Researcher: The target is Target of rapamycin complex subunit lst8, from Platyhelminthes.

Target sequence: MFAGGEDKSAKILDCRAGGSGSPYVTGTRQCGSSINSMALHPNQLEILFSTDKGEVYVWDLRNGRAAVLCSDAREGPIHSIGINVEGTSLAAANTAGSIIVWSLGGNSAFKHTEKHRSKVHSSYALKVEFSPDSTLLATCGADGKVNLLKTADFSVTNSLQASSNTGRHWAWDCAFSADSRFLLTASSDGVARLWDLETNEVRLEYKGHQRAITCLAFRDQSLAD

Starting minibinder: GPITVRIRRDDDGNFVVIVRHDDLVIRVRIPASDDVTIKVIPQILPNGNLRVILGVVSRPPPQ

The predicted pose of the binder on its target:
Amino acid sequence: MFAGGEDKSAKILDCRAGGSGSPYVTGTRQCGSSINSMALHPNQLEILFSTDKGEVYVWDLRNGRAAVLCSDAREGPIHSIGINVEGTSLAAANTAGSIIVWSLGGNSAFKHTEKHRSKVHSSYALKVEFSPDSTLLATCGADGKVNLLKTADFSVTNSLQASSNTGRHWAWDCAFSADSRFLLTASSDGVARLWDLETNEVRLEYKGHQRAITCLAFRDQSLAD
Amino acid sequence: GPITVRIRRDDDGNFVVIVRHDDLVIRVRIPASDDVTIKVIPQILPNGNLRVILGVVSRPPPQ
């Protein structure tokens, strides 16, 4: 365990197969500002962070090197980042309600080009996530909406009212089912909603004891029933 | 086997993270301020080791 100053860092711990040793720290990355989101590149060798300064950092797990992937602070903090399963696109959601999308080449986040930027929420964009089939990008906003964009051209195909119509509620989080047919959304109104993406209707509502529910992985067979 | 992840705060406000795969267990306590959460990314390495990548992340401010 490390004492003090841990709020702006990431750590890697390994536990040896065969079980004789305690976990050991193999790497630590200190960041100069608060980390808002973290994603592992599908190559499993590079970790990305987003920060309060509107930056994306990449940390290469092989050699411990890190670099600022982008540093455009014009639209404020980046609250969330996500990478599609192929590792070819990176998306970010920021305080301005915008999303930014980069192409990633060469199986590496060190090779990147911005390909899209648009405002998709009237308030903070809080979460961004690619569908497992990489055809959709979901964005959650403090305006209580979850938007679905096609990854081919980033046009908005659906705008889900993922919060109660009464009061000011945020859409905090979302997760796609493994077959990309459903989306689970979590709202500050205390309700999680399972959306059928073919019909754009709520299939189920979950009213828990907590205001936000971390989205869970789905099994296709279980949902298809 | 499956990888399981448990995250909680203890009475002192530390994160307690427990990641398990078969007989491999990583249990770690991370001191953190009250306005953060923790992101946990588990992996099984090719040599069979369990790896856990931990990041302390800030919640978005209401502003």

Modeller: Every structure and binding outcome here is computed, and nothing has been measured.

Researcher: What does L50Y do to the starting binder?

Modeller: It ranks worse, so the start remains the parent. L50, in binder strand 5, pairs backbone to backbone with target C15. With tyrosine, the complex cannot be placed reliably. The larger ring may fit poorly there and disturb the pairing.

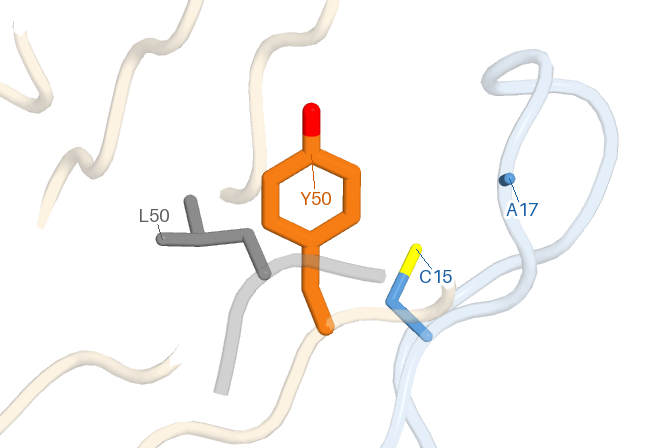
L50Y near target C15 and A17, with the old side chain gray, the new one orange and target residues blue. Dashes in these pictures mark polar contacts in a single prediction; a bond that most other predictions lack is treated as absent in the text.

Researcher: And L24R?

Modeller: Predicted affinity rises, and this becomes the parent. In strand 3, leucine rests against target C15 and A17. Arginine still touches C15 and adds hydrogen bonds to the backbone of target C15 and R16, while binder I30 gains contact with target E6. A long side chain tipped with hydrogen-bond donors probably suits that stretch of backbone.

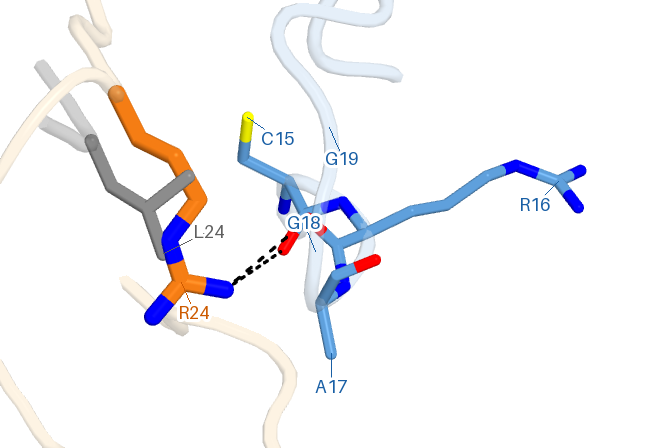
L24R with target C15, R16, A17, G18 and G19.

Researcher: How does V28L compare with that parent?

Modeller: Predicted binding is weaker. Valine in strand 3 sits against target L13, which leucine only grazes despite being larger. Binder I30 and P31 also lose their packing on target E6. Valine's compact, branched shape seems to fit better, so it stays.

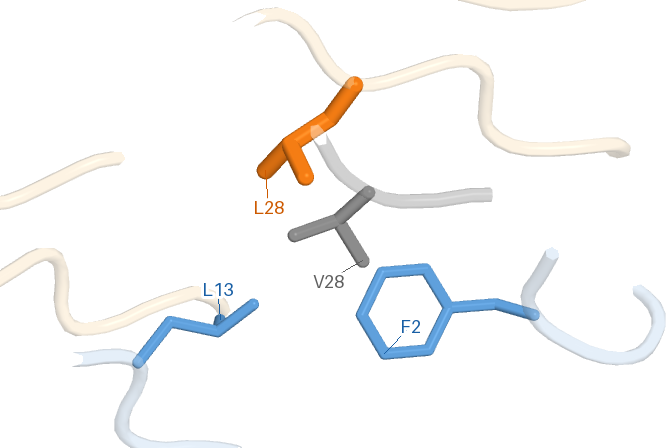
V28L with target F2 and L13.

Researcher: What about P61S?

Modeller: It is predicted to be tolerated, without a gain, so the parent stands. The loop proline lies against target L126 and W170, whereas serine just brushes W170. Neighbouring binder P60 takes up contact with both and with target H79, which may compensate.

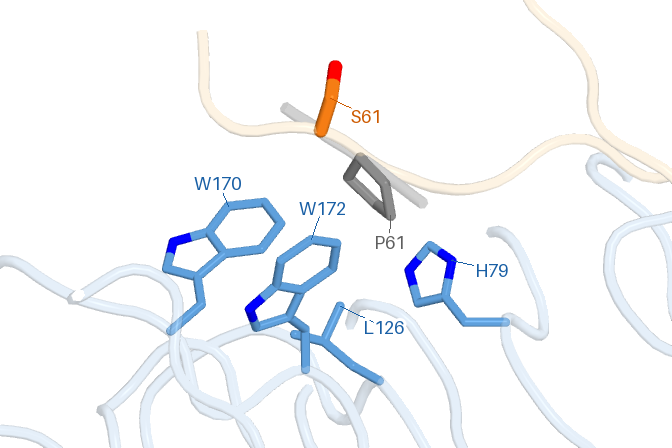
P61S with target H79, L126, W170 and W172.

Researcher: What happens with N47V?

Modeller: Predicted affinity falls, and the mutation is dropped. This loop asparagine hardly reaches target A17, and valine makes no lasting contact. However, binder R24 loses its hydrogen bonds to the target backbone. The effect may be indirect, since asparagine accommodates turn shapes that valine disfavors.

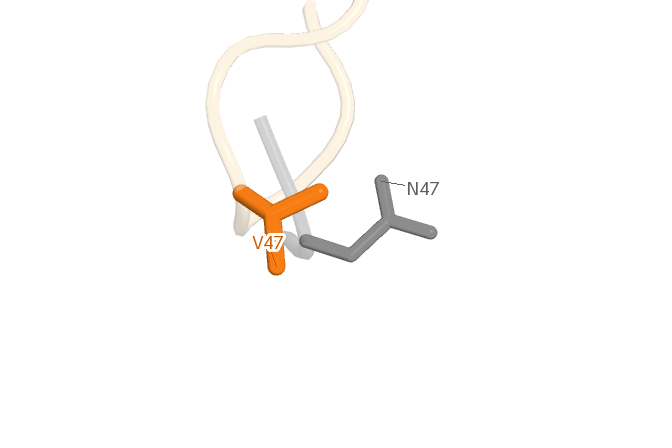
N47V, with no target residue close enough to draw.

Researcher: And S58P?

Modeller: It ranks far worse and is discarded. S58, in strand 5, pairs with the backbone of target I35 and hydrogen-bonds to target N36. With proline, no dependable binding arrangement emerges. Proline lacks both a backbone NH and serine's hydroxyl, and it restricts the chain, which probably undoes this attachment.

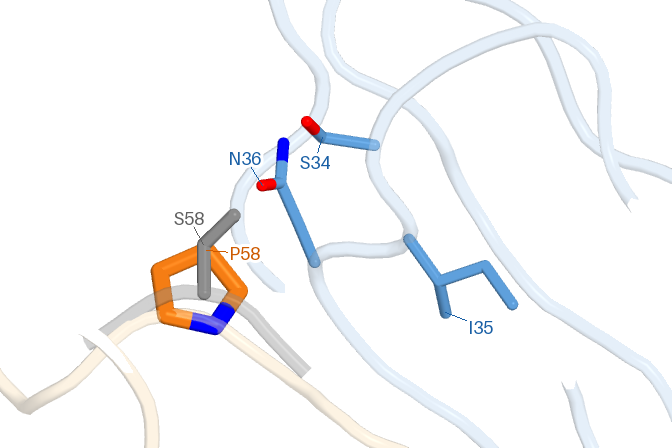
S58P with target S34, I35 and N36.

Researcher: Target D7 is acidic. How does S33K fare?

Modeller: It is predicted to diminish binding, so serine stays. From its loop, S33 hydrogen-bonds to target D7 through both backbone and side chain. Lysine scarcely meets D7, and binder I30 and P31 stop packing on target E6. A short, well-placed polar group apparently matters more here than an opposite charge.

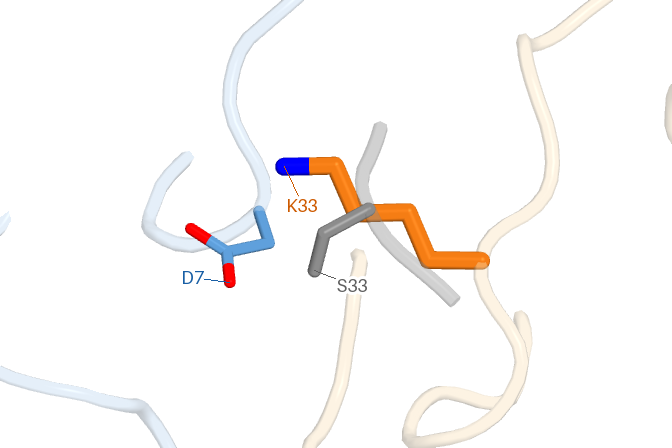
S33K with target D7.

Researcher: What does P62R do?

Modeller: Predicted binding is stronger, and it joins L24R in the parent. Both proline and arginine only skim target W170 from this loop position. Elsewhere, binder Q43 gains packing on target L40, while binder R24 loses its hydrogen bond to target C15. These contacts offer no clear explanation for the gain.

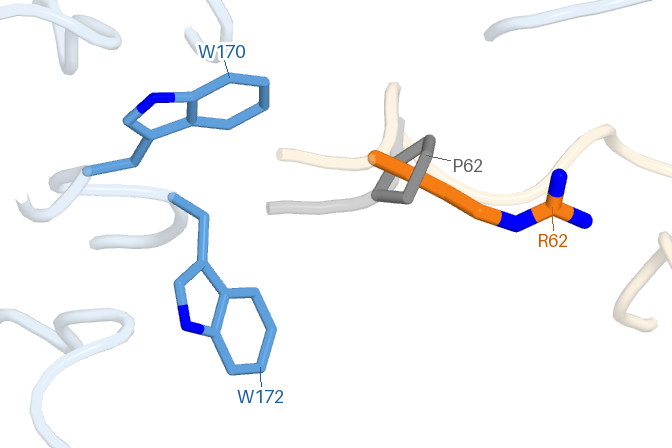
P62R with target W170 and W172.

Researcher: R51K keeps the charge. What is the outcome?

Modeller: The design ranks worse, so arginine is retained. R51, in strand 5, lies against target I12 and D14 and forms a salt bridge with D14. Lysine keeps the I12 contact but hydrogen-bonds to the backbone of target Q44 instead. Arginine's longer reach and broad tip probably make the bridge possible.

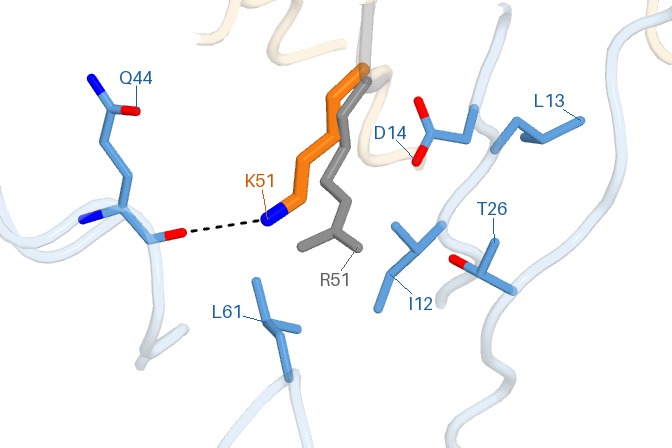
R51K with target I12, L13, D14, T26, Q44 and L61.

Researcher: And K39Y?

Modeller: Predicted affinity falls sharply, leaving the parent unchanged. K39, in strand 4, packs against target M38, close to the like charge of target R219. Tyrosine removes that charge, yet the complex no longer has a trustworthy predicted arrangement. Perhaps the site admits a slim, flexible chain but not a rigid ring.

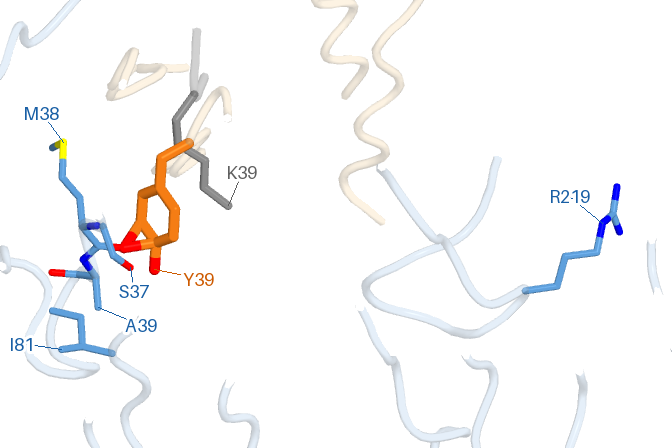
K39Y with target S37, M38, A39, I81 and R219.

Researcher: How about N49E?

Modeller: It ranks about level with the parent and is not adopted. In strand 5, asparagine contacts target C15 and R16 and hydrogen-bonds to the backbone of target A17. Glutamate forms a salt bridge with target R16 and a hydrogen bond with target Y24. But the binder shifts, losing contacts that include the S33 side-chain bond to target D7. Gains and losses seem to cancel.

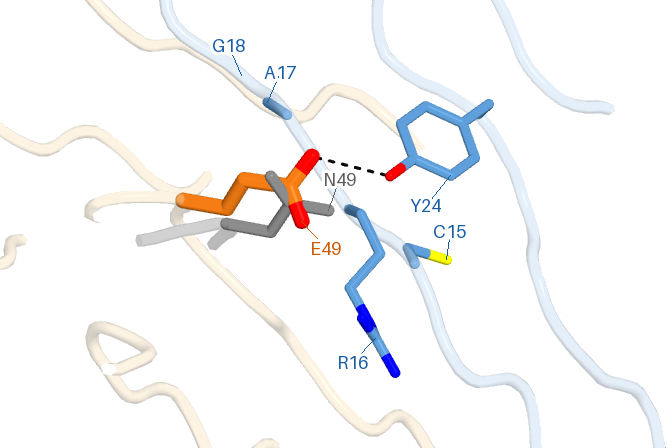
N49E with target C15, R16, A17, G18 and Y24.

Researcher: What comes of V56P?

Modeller: It is predicted to be damaging, so valine remains. V56, in strand 5, packs on target E6 and D7 and pairs with the backbone of target S9. Proline keeps only the D7 contact. Its missing NH likely accounts for the broken pairing.

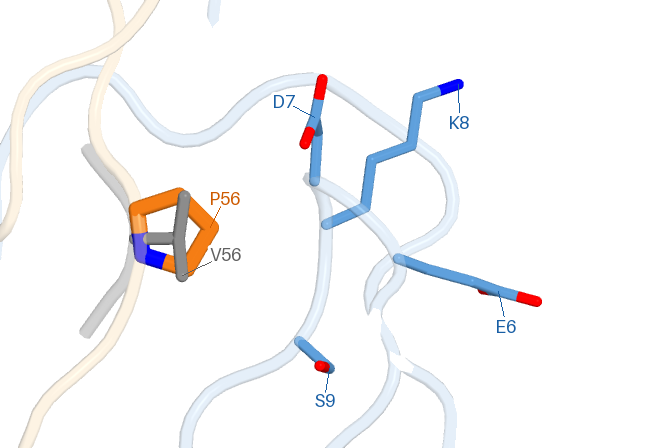
V56P with target E6, D7, K8 and S9.

Researcher: And P31S?

Modeller: Predicted binding is essentially unchanged, and the parent keeps proline. This loop residue packs on target E6 and hydrogen-bonds to it backbone to backbone. Serine gives up the packing, keeps the bond and adds another to the backbone of target G5, plausibly through its free NH. The exchange looks roughly even.

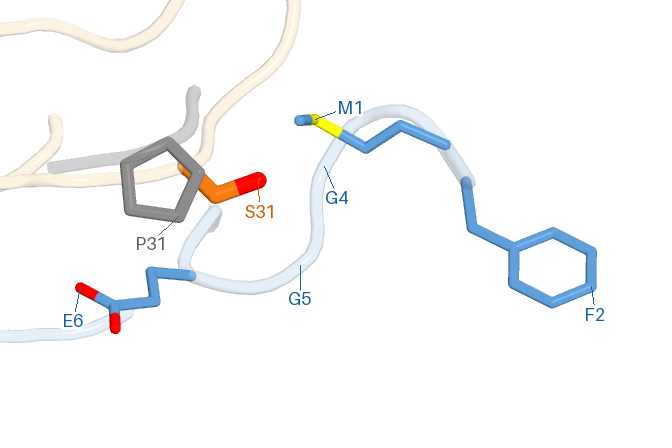
P31S with target M1, F2, G4, G5 and E6.

Researcher: What does Q43M do?

Modeller: It is predicted to boost binding and enters the parent. Both residues reach from strand 4 to target L40 and Q44, but nonpolar methionine is probably a better partner for the leucine. Binder R24 also regains its bond to target C15, though that happens in trials without improvement too.

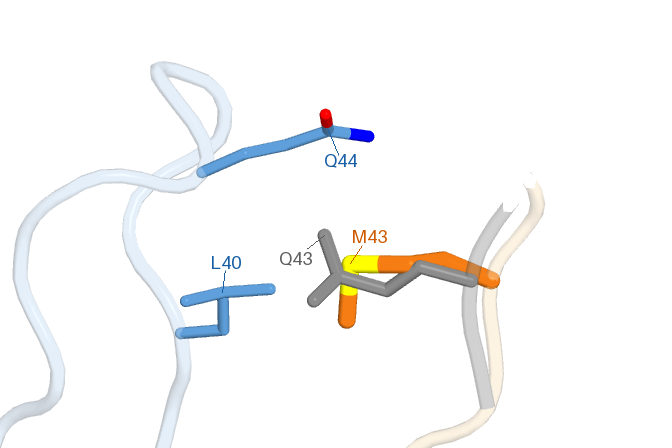
Q43M with target L40 and Q44.

Researcher: And L54Q?

Modeller: Predicted affinity falls, so leucine stays. Both residues pair with the backbone of target K11 from strand 5, but leucine packs on target L13 and glutamine on K11 instead. Binder I41 and I53 also lose contact with target M38. Backbone pairing apparently needs hydrophobic packing alongside it.

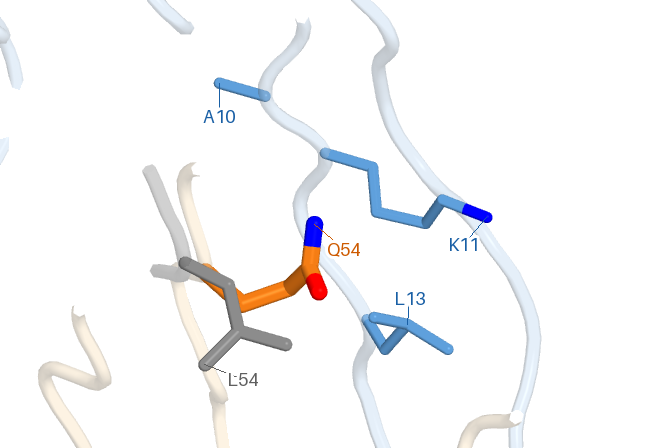
L54Q with target A10, K11 and L13.

Researcher: Which design is best overall?

Modeller: L24R+Q43M+P62R, which ranks far better than the start and has a confidently predicted interface.

Final sequence: GPITVRIRRDDDGNFVVIVRHDDRVIRVRIPASDDVTIKVIPMILPNGNLRVILGVVSRPPRQ

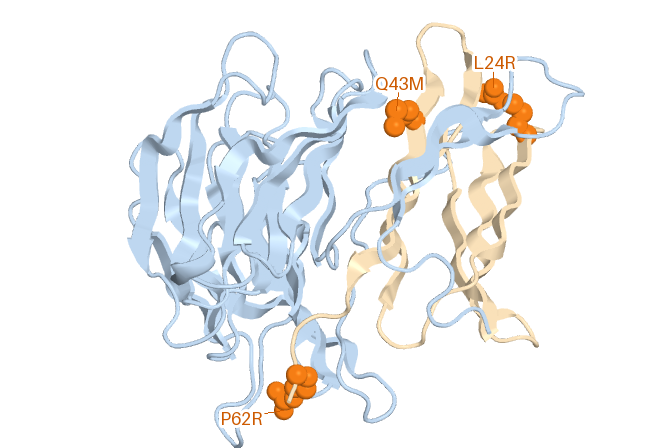
The final complex, with the target pale blue, the binder pale orange and side chains that differ from the start as orange spheres.

Researcher: What does this target want from a binder?

Modeller: The predictions favor an intact strand 5, with binder positions 50, 52, 54, 56 and 58 pairing with the backbone of target C15, L13, K11, S9 and I35, respectively. They favor hydrophobic support from binder V28 and L54 on target L13, and from binder I41, M43 and I53 around target L40.

The preferred polar contacts are arginine at binder 24 for the target's C15 and R16 backbone, arginine at 51 for target D14, and serine at 33 for target D7. Arginine at 62 is also favored, for unclear reasons, while binder positions 31, 49 and 61 tolerate the substitutions tried.

In the binder, the predictions argue against proline at 56 or 58, tyrosine at 39 or 50, lysine at 33 or 51, leucine at 28, valine at 47 and glutamine at 54.